# Reading a nanobody interface one substitution at a time

A tryptophan marks this site: it stands just before the first cysteine of a CGPC motif, the active-site signature of thioredoxin-like proteins. It is broad, aromatic and largely greasy, and the binder must settle around it. The target is a TlpA family protein disulfide reductase from Planctomycetota, and the binder is a nanobody, a single antibody domain that makes most of its contacts through three loops, CDR1, CDR2 and CDR3.

Target sequence: MPSSLIYAVIASLATTGLVGLSPEPGTQPVEVDATAYATADWPAHNRGRLYAKDMQGKELPVKLGNETWLTEEKDLSGKVLVLDFWATWCGPCIAASPKLEKLQKDHKGNLEVVAISGQGEDEQTVRSWLEKKGDKIGYNHVFDAEQRVYKPLGITGIPHVVVLSTDGVIRWQGNPHEKDFAKIVSQIVSNDPLIKAKNAG

Starting nanobody: QVKLEESGGGLVQAGRSLRLSCAASEHLSSNNAMGWFRQAPGKERESVAVIGWDPDSTSYADSVKGRFTISRDNAKKTLYLQMNSLKPEDTAVYYCAATDEEVSRFDSWGQGTQVTVSS

Residues are numbered sequentially along each chain as shown. Structures and outcomes alike are computed: each outcome is a predicted change in binding, not a measurement.

The tryptophan is the target's W89. In the starting model, the binder's A33 (CDR1), V50 and S57 (CDR2) and S104 (CDR3) all lie against it. Nearby, N31 (CDR1) covers the target's P92, while V103 and R105 (CDR3) lean on its Y51. At the edge, the binder's D56 (CDR2) and K65 (framework) form salt bridges with the target's K132 and D122. Each variant below is compared with the template, the best design so far.

## 1. D54G + E102D

What happens if D54 in CDR2 loses its side chain while E102 in CDR3 becomes a shorter acid?

The variant is predicted to bind more weakly, so the starting design remains the template. In the template, D54 only grazes the target's K132, and E102 lightly meets P92, P159 and N175. The variant has no reliably modelled pose, so its new contacts can't be read. Losing a negative charge near a lysine may contribute, but the two substitutions aren't separated.

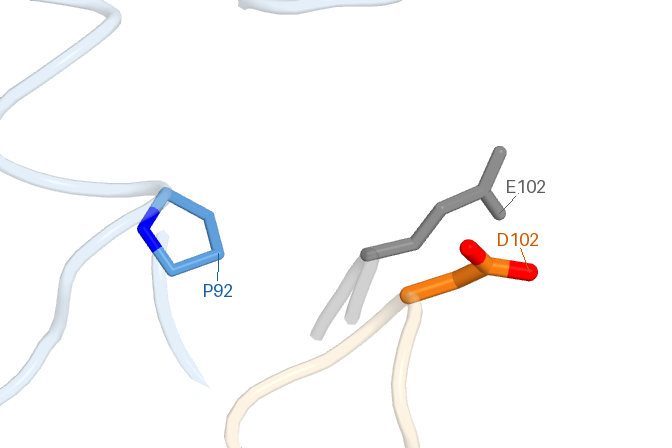
Close-up of E102D near the target's P92, with the old side chain in gray, the new one in orange and target residues in blue. In every panel, a dashed line is a polar contact in that particular model; the text follows the consensus of the predictions, so the two can differ.

## 2. N31L

Can N31 in CDR1 give up its polar side chain for a greasy one of similar size?

Predicted binding weakens, and the template stands. The original asparagine rests against the target's P92. Leucine might have been expected to suit a proline, but the model doesn't place this variant with confidence, so the contacts don't explain the loss.

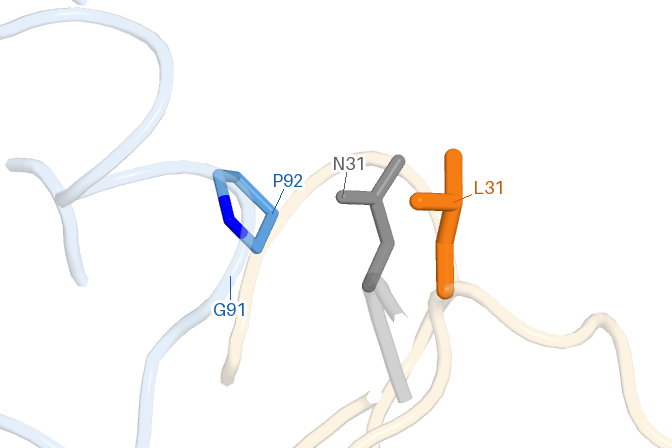
Close-up of N31L with the target's G91 and P92.

## 3. D56H + S57L

How does CDR2 fare when two neighbors change together, D56 to histidine and S57 to leucine?

This variant, too, is predicted to bind more weakly and is set aside. In the template, D56 forms a salt bridge with the target's K132, while S57 hydrogen-bonds to the backbone of T88 and lies against T88 and W89. Histidine lacks aspartate's firm negative charge, and leucine cannot hydrogen-bond through its side chain. Either change could matter; with no dependable pose and two edits at once, the blame can't be divided.

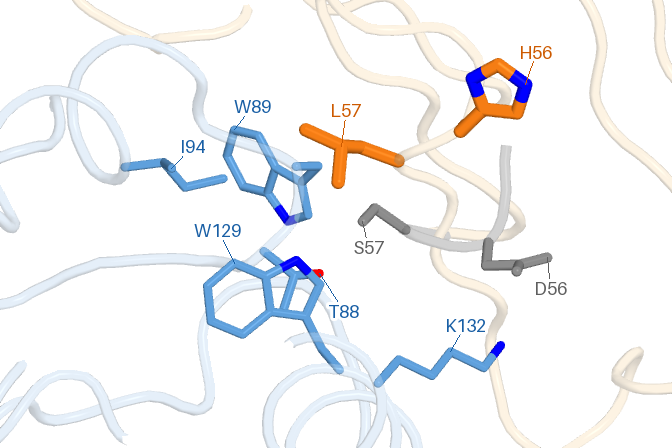
Close-up of D56H and S57L with the target's T88, W89, I94, W129 and K132.

## 4. N31L + R105G

What if N31L returns, this time with R105 in CDR3 cut back to glycine?

The variant is predicted to bind much more weakly, and the template is unchanged. The binder's R105 sits close to the target's R49, a like charge that looks unfavorable, yet it also lies along Y51. Glycine has no side chain to cover that tyrosine. Since N31L alone brought a smaller predicted loss, R105G seems to add to the damage, although this variant's pose is also uncertain.

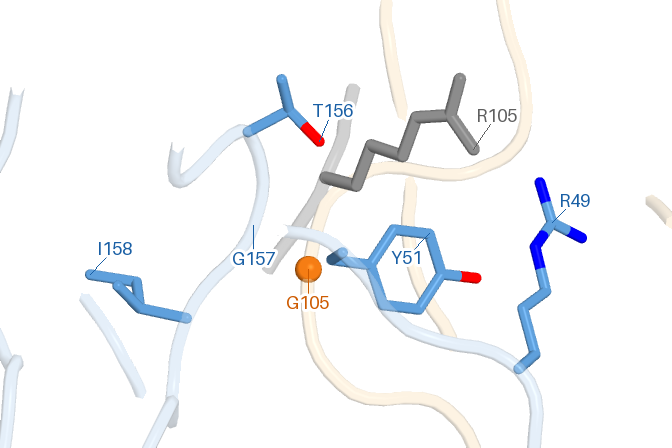
Close-up of R105G with the target's R49, Y51, T156, G157 and I158.

## 5. S104A

Does S104, in the middle of CDR3, need its hydroxyl, or would a plain methyl group serve?

The methyl group serves very well: S104A is predicted to bind much more tightly and becomes the template. Serine already lay against the target's W89 and C90. Alanine keeps both contacts, adds I158, and leaves the backbone-to-backbone hydrogen bond with I158 in place. A likely reason is that a small, nonpolar side chain suits these greasy surroundings better than a polar one.

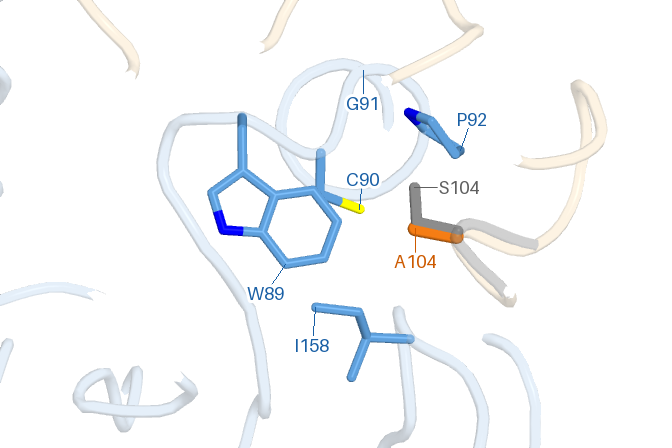
Close-up of S104A with the target's W89, C90, G91, P92 and I158.

## 6. S30R + D100G

Can two residues at the margins matter, S30 in CDR1 becoming arginine and D100 in CDR3 becoming glycine?

Together they are predicted to bind more tightly, and both are carried forward in the new template. The contacts don't say why. Residue 30 just reaches the target's G91 before and after, and residue 100 has no steady target contact in either form. Nor can the gain be assigned to one of the pair.

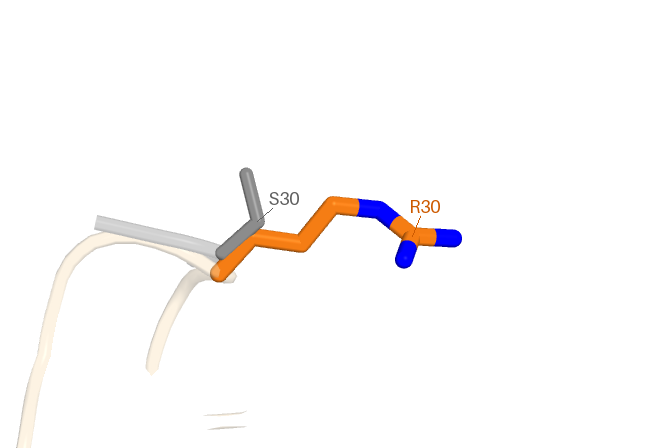
Close-up of S30R, with no target residue close enough to be drawn.

## 7. V50A + E102S

What follows from trimming V50 in CDR2 to alanine and replacing the acid E102 in CDR3 with serine?

A large predicted loss of binding follows, and the template stays. V50 lies against the target's W89, whereas E102 makes only light contact with P92, P159 and N175. Alanine offers the tryptophan less greasy surface, which may be part of the problem. The variant's pose is not dependable, however, and E102S changed at the same time.

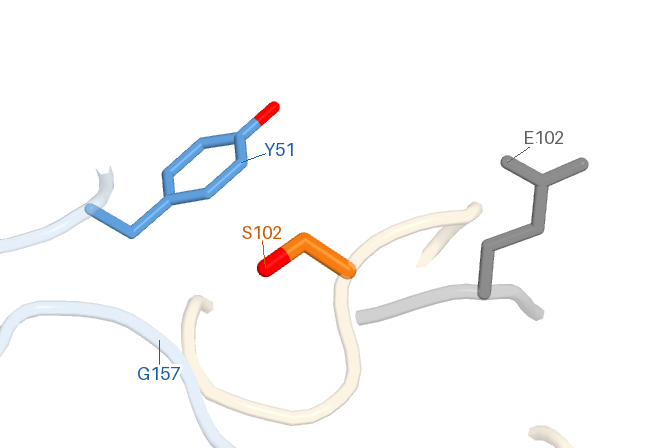
Close-up of E102S, with the variant laid onto the earlier design's pose, near the target's Y51 and G157.

## 8. V103E + R105L

Could CDR3 work with its charges rearranged, V103 becoming an acid and R105 a neutral leucine?

It is predicted to bind more weakly, so the template is kept. V103 had covered the target's Y51 and G157; E103 instead hydrogen-bonds to N175. L105 still lies on Y51 but gives up the arginine's contact with T156. Elsewhere, the binder's N31 leaves P92, and D54 moves its salt bridge from K133 to K132. Putting a charge where a greasy residue met a tyrosine is a plausible cause, though R105L may share it.

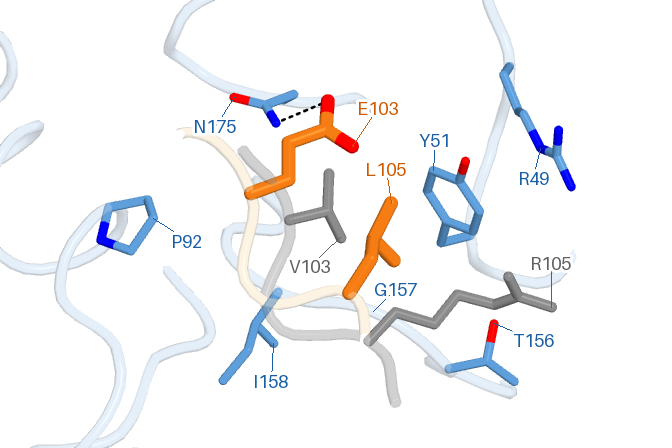
Close-up of V103E and R105L with the target's R49, Y51, P92, T156, G157, I158 and N175.

## 9. D54N + A104F

How much room is there if A104 in CDR3 becomes phenylalanine while D54 in CDR2 becomes its uncharged relative, asparagine?

The prediction is much weaker binding, and neither substitution is kept. In the template, D54 pairs with the target's K133, and A104 nestles against W89, C90 and I158. Asparagine cannot form that salt bridge, and phenylalanine is far bulkier than alanine. Both are reasonable suspects, but there is no trustworthy pose to choose between them.

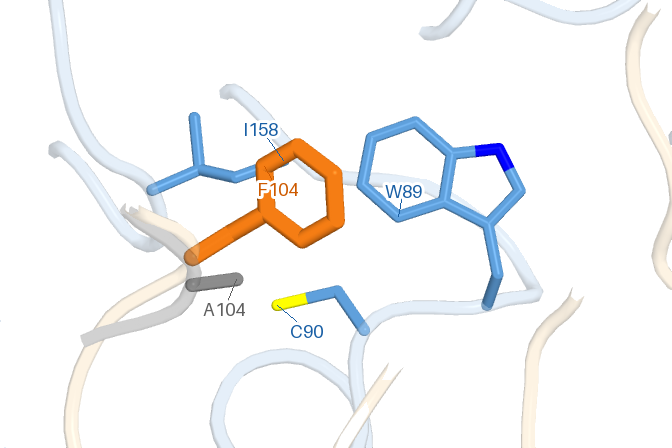
Close-up of A104F with the target's W89, C90 and I158.

## 10. A104Y

If A104 changes alone, can a tyrosine take its place beside the target's tryptophan?

No: A104Y is predicted to bind much more weakly, and alanine stays in the template. Here the loss belongs to a single substitution. Alanine's neighbors are the target's W89, C90 and I158, and the likeliest difficulty is size, since tyrosine's large ring must go where a methyl group was. The modelled pose is too uncertain to show how the interface responds.

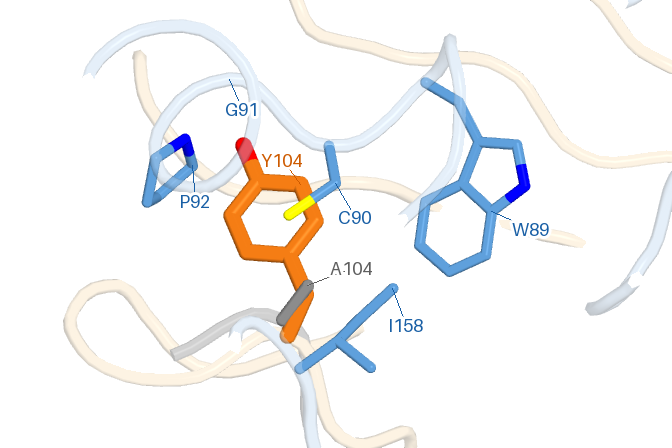
Close-up of A104Y with the target's W89, C90, G91, P92 and I158.

## 11. S57L

What does S57L in CDR2 do on its own, without a change at its neighbor D56?

On its own it is predicted to bind much more weakly, and the template keeps its serine. Serine's hydrogen bond to the backbone of the target's T88 disappears, and leucine merely skims T88, W89 and W129. The salt bridges from the binder's D54 to K133 and D56 to K132 are lost as well. Leucine's extra bulk probably fits poorly here.

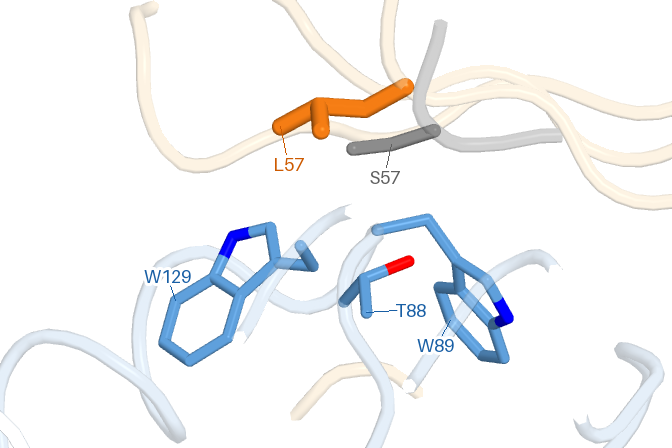
Close-up of S57L with the target's T88, W89 and W129.

## 12. D56G + V103I

Is anything lost when D56 in CDR2 becomes glycine and V103 in CDR3 grows slightly, into isoleucine?

Hardly anything: the variant is predicted to bind about as tightly as the template, which is retained. I103 keeps valine's contacts with the target's Y51 and G157, as expected of a similar greasy side chain. G56 gives up the salt bridge with K132 and just reaches T125, and the binder's D54 no longer pairs with K133. The modelled loss of two salt bridges therefore carries little visible cost here, unless V103I offsets it.

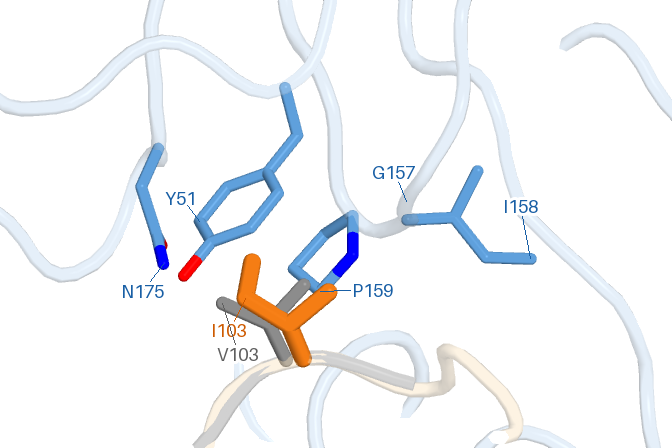
Close-up of V103I with the target's Y51, G157, I158, P159 and N175.

## 13. D54A

Does the acid at D54 in CDR2 matter if it alone is replaced, by alanine?

It appears to matter a great deal: D54A is predicted to bind much more weakly, and the template stays. The salt bridge with the target's K133 goes, A54 finds no steady partner, and the binder's S57 loses its hydrogen bond to the backbone of T88. The simplest inference is that a negative charge is useful beside the lysines K132 and K133.

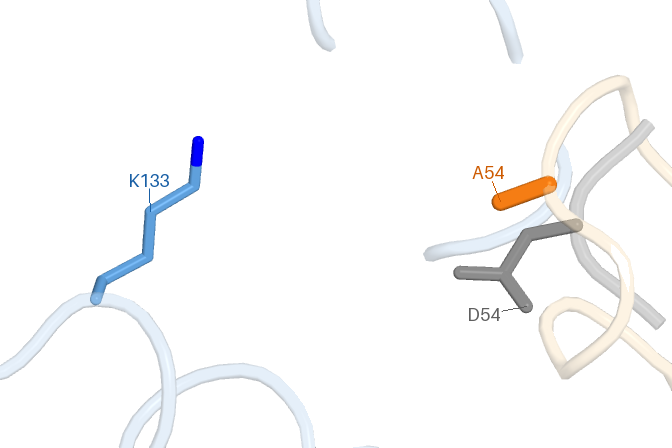
Close-up of D54A with the target's K133.

## 14. G52L

Would G52 in CDR2 do more for the interface if it had a large greasy side chain?

It makes more contact, yet it is predicted to bind more weakly, so glycine remains. G52 only brushes the target's W89, while L52 lies firmly against W89 and G91. Meanwhile, the binder's S59 exchanges its hydrogen bond to the backbone of G120 for one to E121 and no longer rests against E121. The added bulk may disturb the loop's fit, an effect that counting contacts would miss.

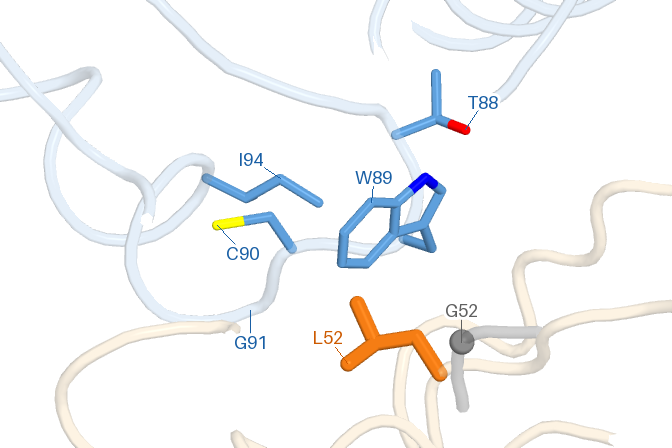
Close-up of G52L with the target's T88, W89, C90, G91 and I94.

## 15. E102I + A104Y

Can a greasy neighbor rescue the tyrosine, with E102I added to A104Y in CDR3?

There is no sign of rescue: binding is again predicted to be much weaker, and the template is unchanged. This time the pose is readable. Y104 keeps alanine's contacts with the target's W89, C90 and I158, including the backbone hydrogen bond, and adds P92. I102 gains a light touch on I158. But the binder's N31 leaves P92, and S57 loses its hydrogen bond to T88. Tyrosine's bulk may be crowding its neighbors.

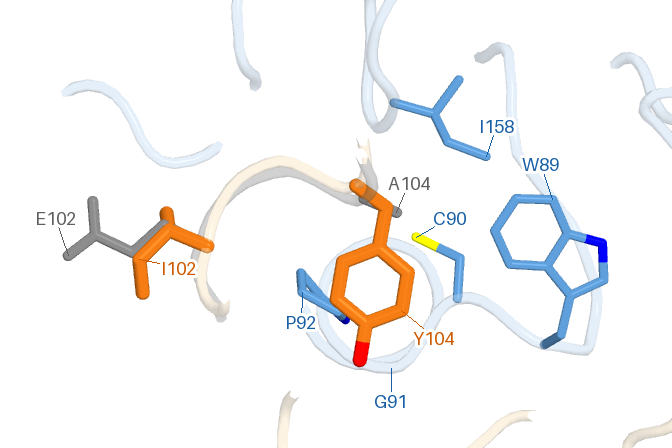
Close-up of E102I and A104Y with the target's W89, C90, G91, P92 and I158.

## 16. D56L + T58A

What if D56 in CDR2 becomes greasy rather than absent, and nearby T58 shrinks to alanine?

This variant is predicted to bind more tightly and becomes the template. L56 swaps the salt bridge with the target's K132 for contact along the same residue, plausible because a lysine side chain is mostly hydrocarbon. A58, like T58, just meets T125. The binder's R105 gains contact with G157, though S57 and S59 lose hydrogen bonds to the backbones of T88 and G120. The pair shares the credit.

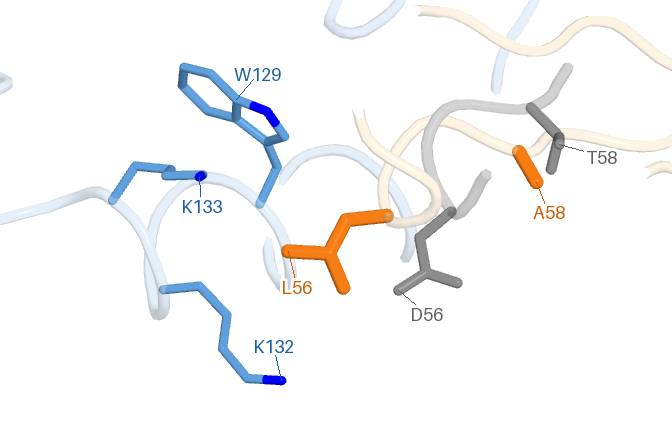
Close-up of D56L and T58A with the target's W129, K132 and K133.

## 17. G52V + V103M

Do G52 in CDR2 and V103 in CDR3 tolerate other greasy side chains, valine and methionine?

Not in this combination, which is predicted to bind much more weakly and leaves the template as it was. G52 had only skimmed the target's W89, and V103 had covered Y51 and G157. Valine adds bulk where there was none, and methionine is longer and more flexible than valine. Without a reliable pose, neither can be singled out.

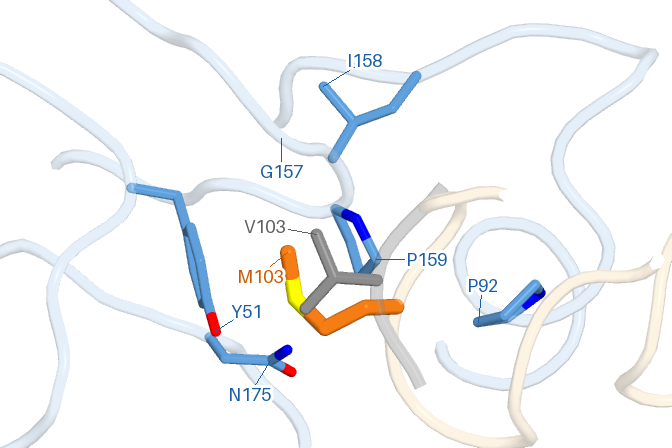
Close-up of V103M with the target's Y51, P92, G157, I158, P159 and N175.

## 18. V50N + R105G

Finally, can V50 in CDR2 turn polar while R105 in CDR3 loses its side chain?

The predicted loss is large, and the template survives. V50 lies against the target's W89, where polar asparagine is a poorer match. R105 touches Y51, T156 and G157 and hydrogen-bonds to the backbone of T156, none of which glycine's missing side chain can do. Both losses are plausible causes, but the pose is unclear and the edits came together.

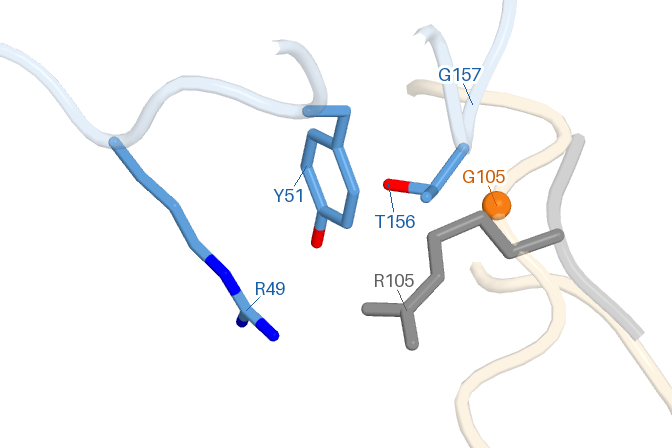
Close-up of R105G with the target's R49, Y51, T156 and G157.

## The best design, and what this target wants

The overall best is the variant from trial 16. It carries S30R, D56L, T58A, D100G and S104A, and is predicted to bind much more tightly than the starting design.

Final nanobody: QVKLEESGGGLVQAGRSLRLSCAASEHLSRNNAMGWFRQAPGKERESVAVIGWDPLSASYADSVKGRFTISRDNAKKTLYLQMNSLKPEDTAVYYCAATGEEVARFDSWGQGTQVTVSS

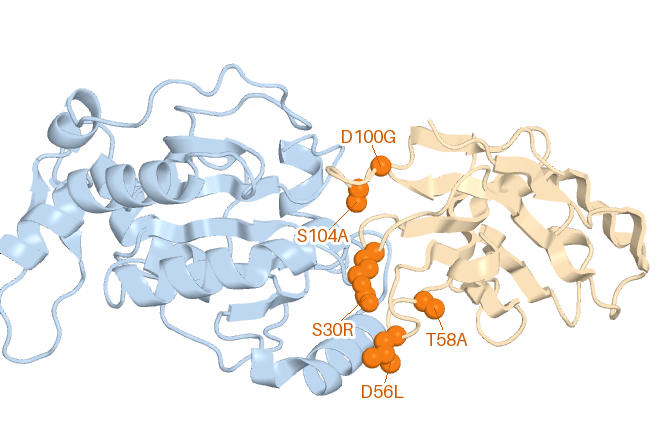
The whole final complex, with the target in pale blue, the binder in pale orange, and the side chains that differ from the start as orange spheres.

The predictions favor a close, mostly greasy fit around the target's W89, with charge at the rim. Binder position 104 gives the clearest lesson: keep it small and nonpolar. Alanine beat serine by a wide margin, and tyrosine failed alone and in company, even when it made more contacts. Position 50 also faces W89 and seems to want valine, though alanine and asparagine were tried only alongside other edits.

In CDR2, position 54 should stay acidic near K132 and K133; alanine alone was costly, and glycine and asparagine fared badly in pairs. Position 56 is freer: leucine sat in a better pair and glycine in a neutral one, so its salt bridge looks dispensable. Serine suits position 57 and glycine position 52, where leucine was predicted to be worse in each case.

Along Y51 and G157, position 103 favors a compact, branched, greasy side chain such as valine, with isoleucine apparently tolerated. Position 105 favors arginine despite the target's nearby R49, though it was never tested alone. N31 is best left against P92. E102 was changed only in company, so its role remains open, as do the separate effects of S30R and D100G.

What to avoid is bulk beside W89 at positions 52, 57 and 104, loss of the acid at 54, and the assumption that more contacts mean a tighter predicted bind.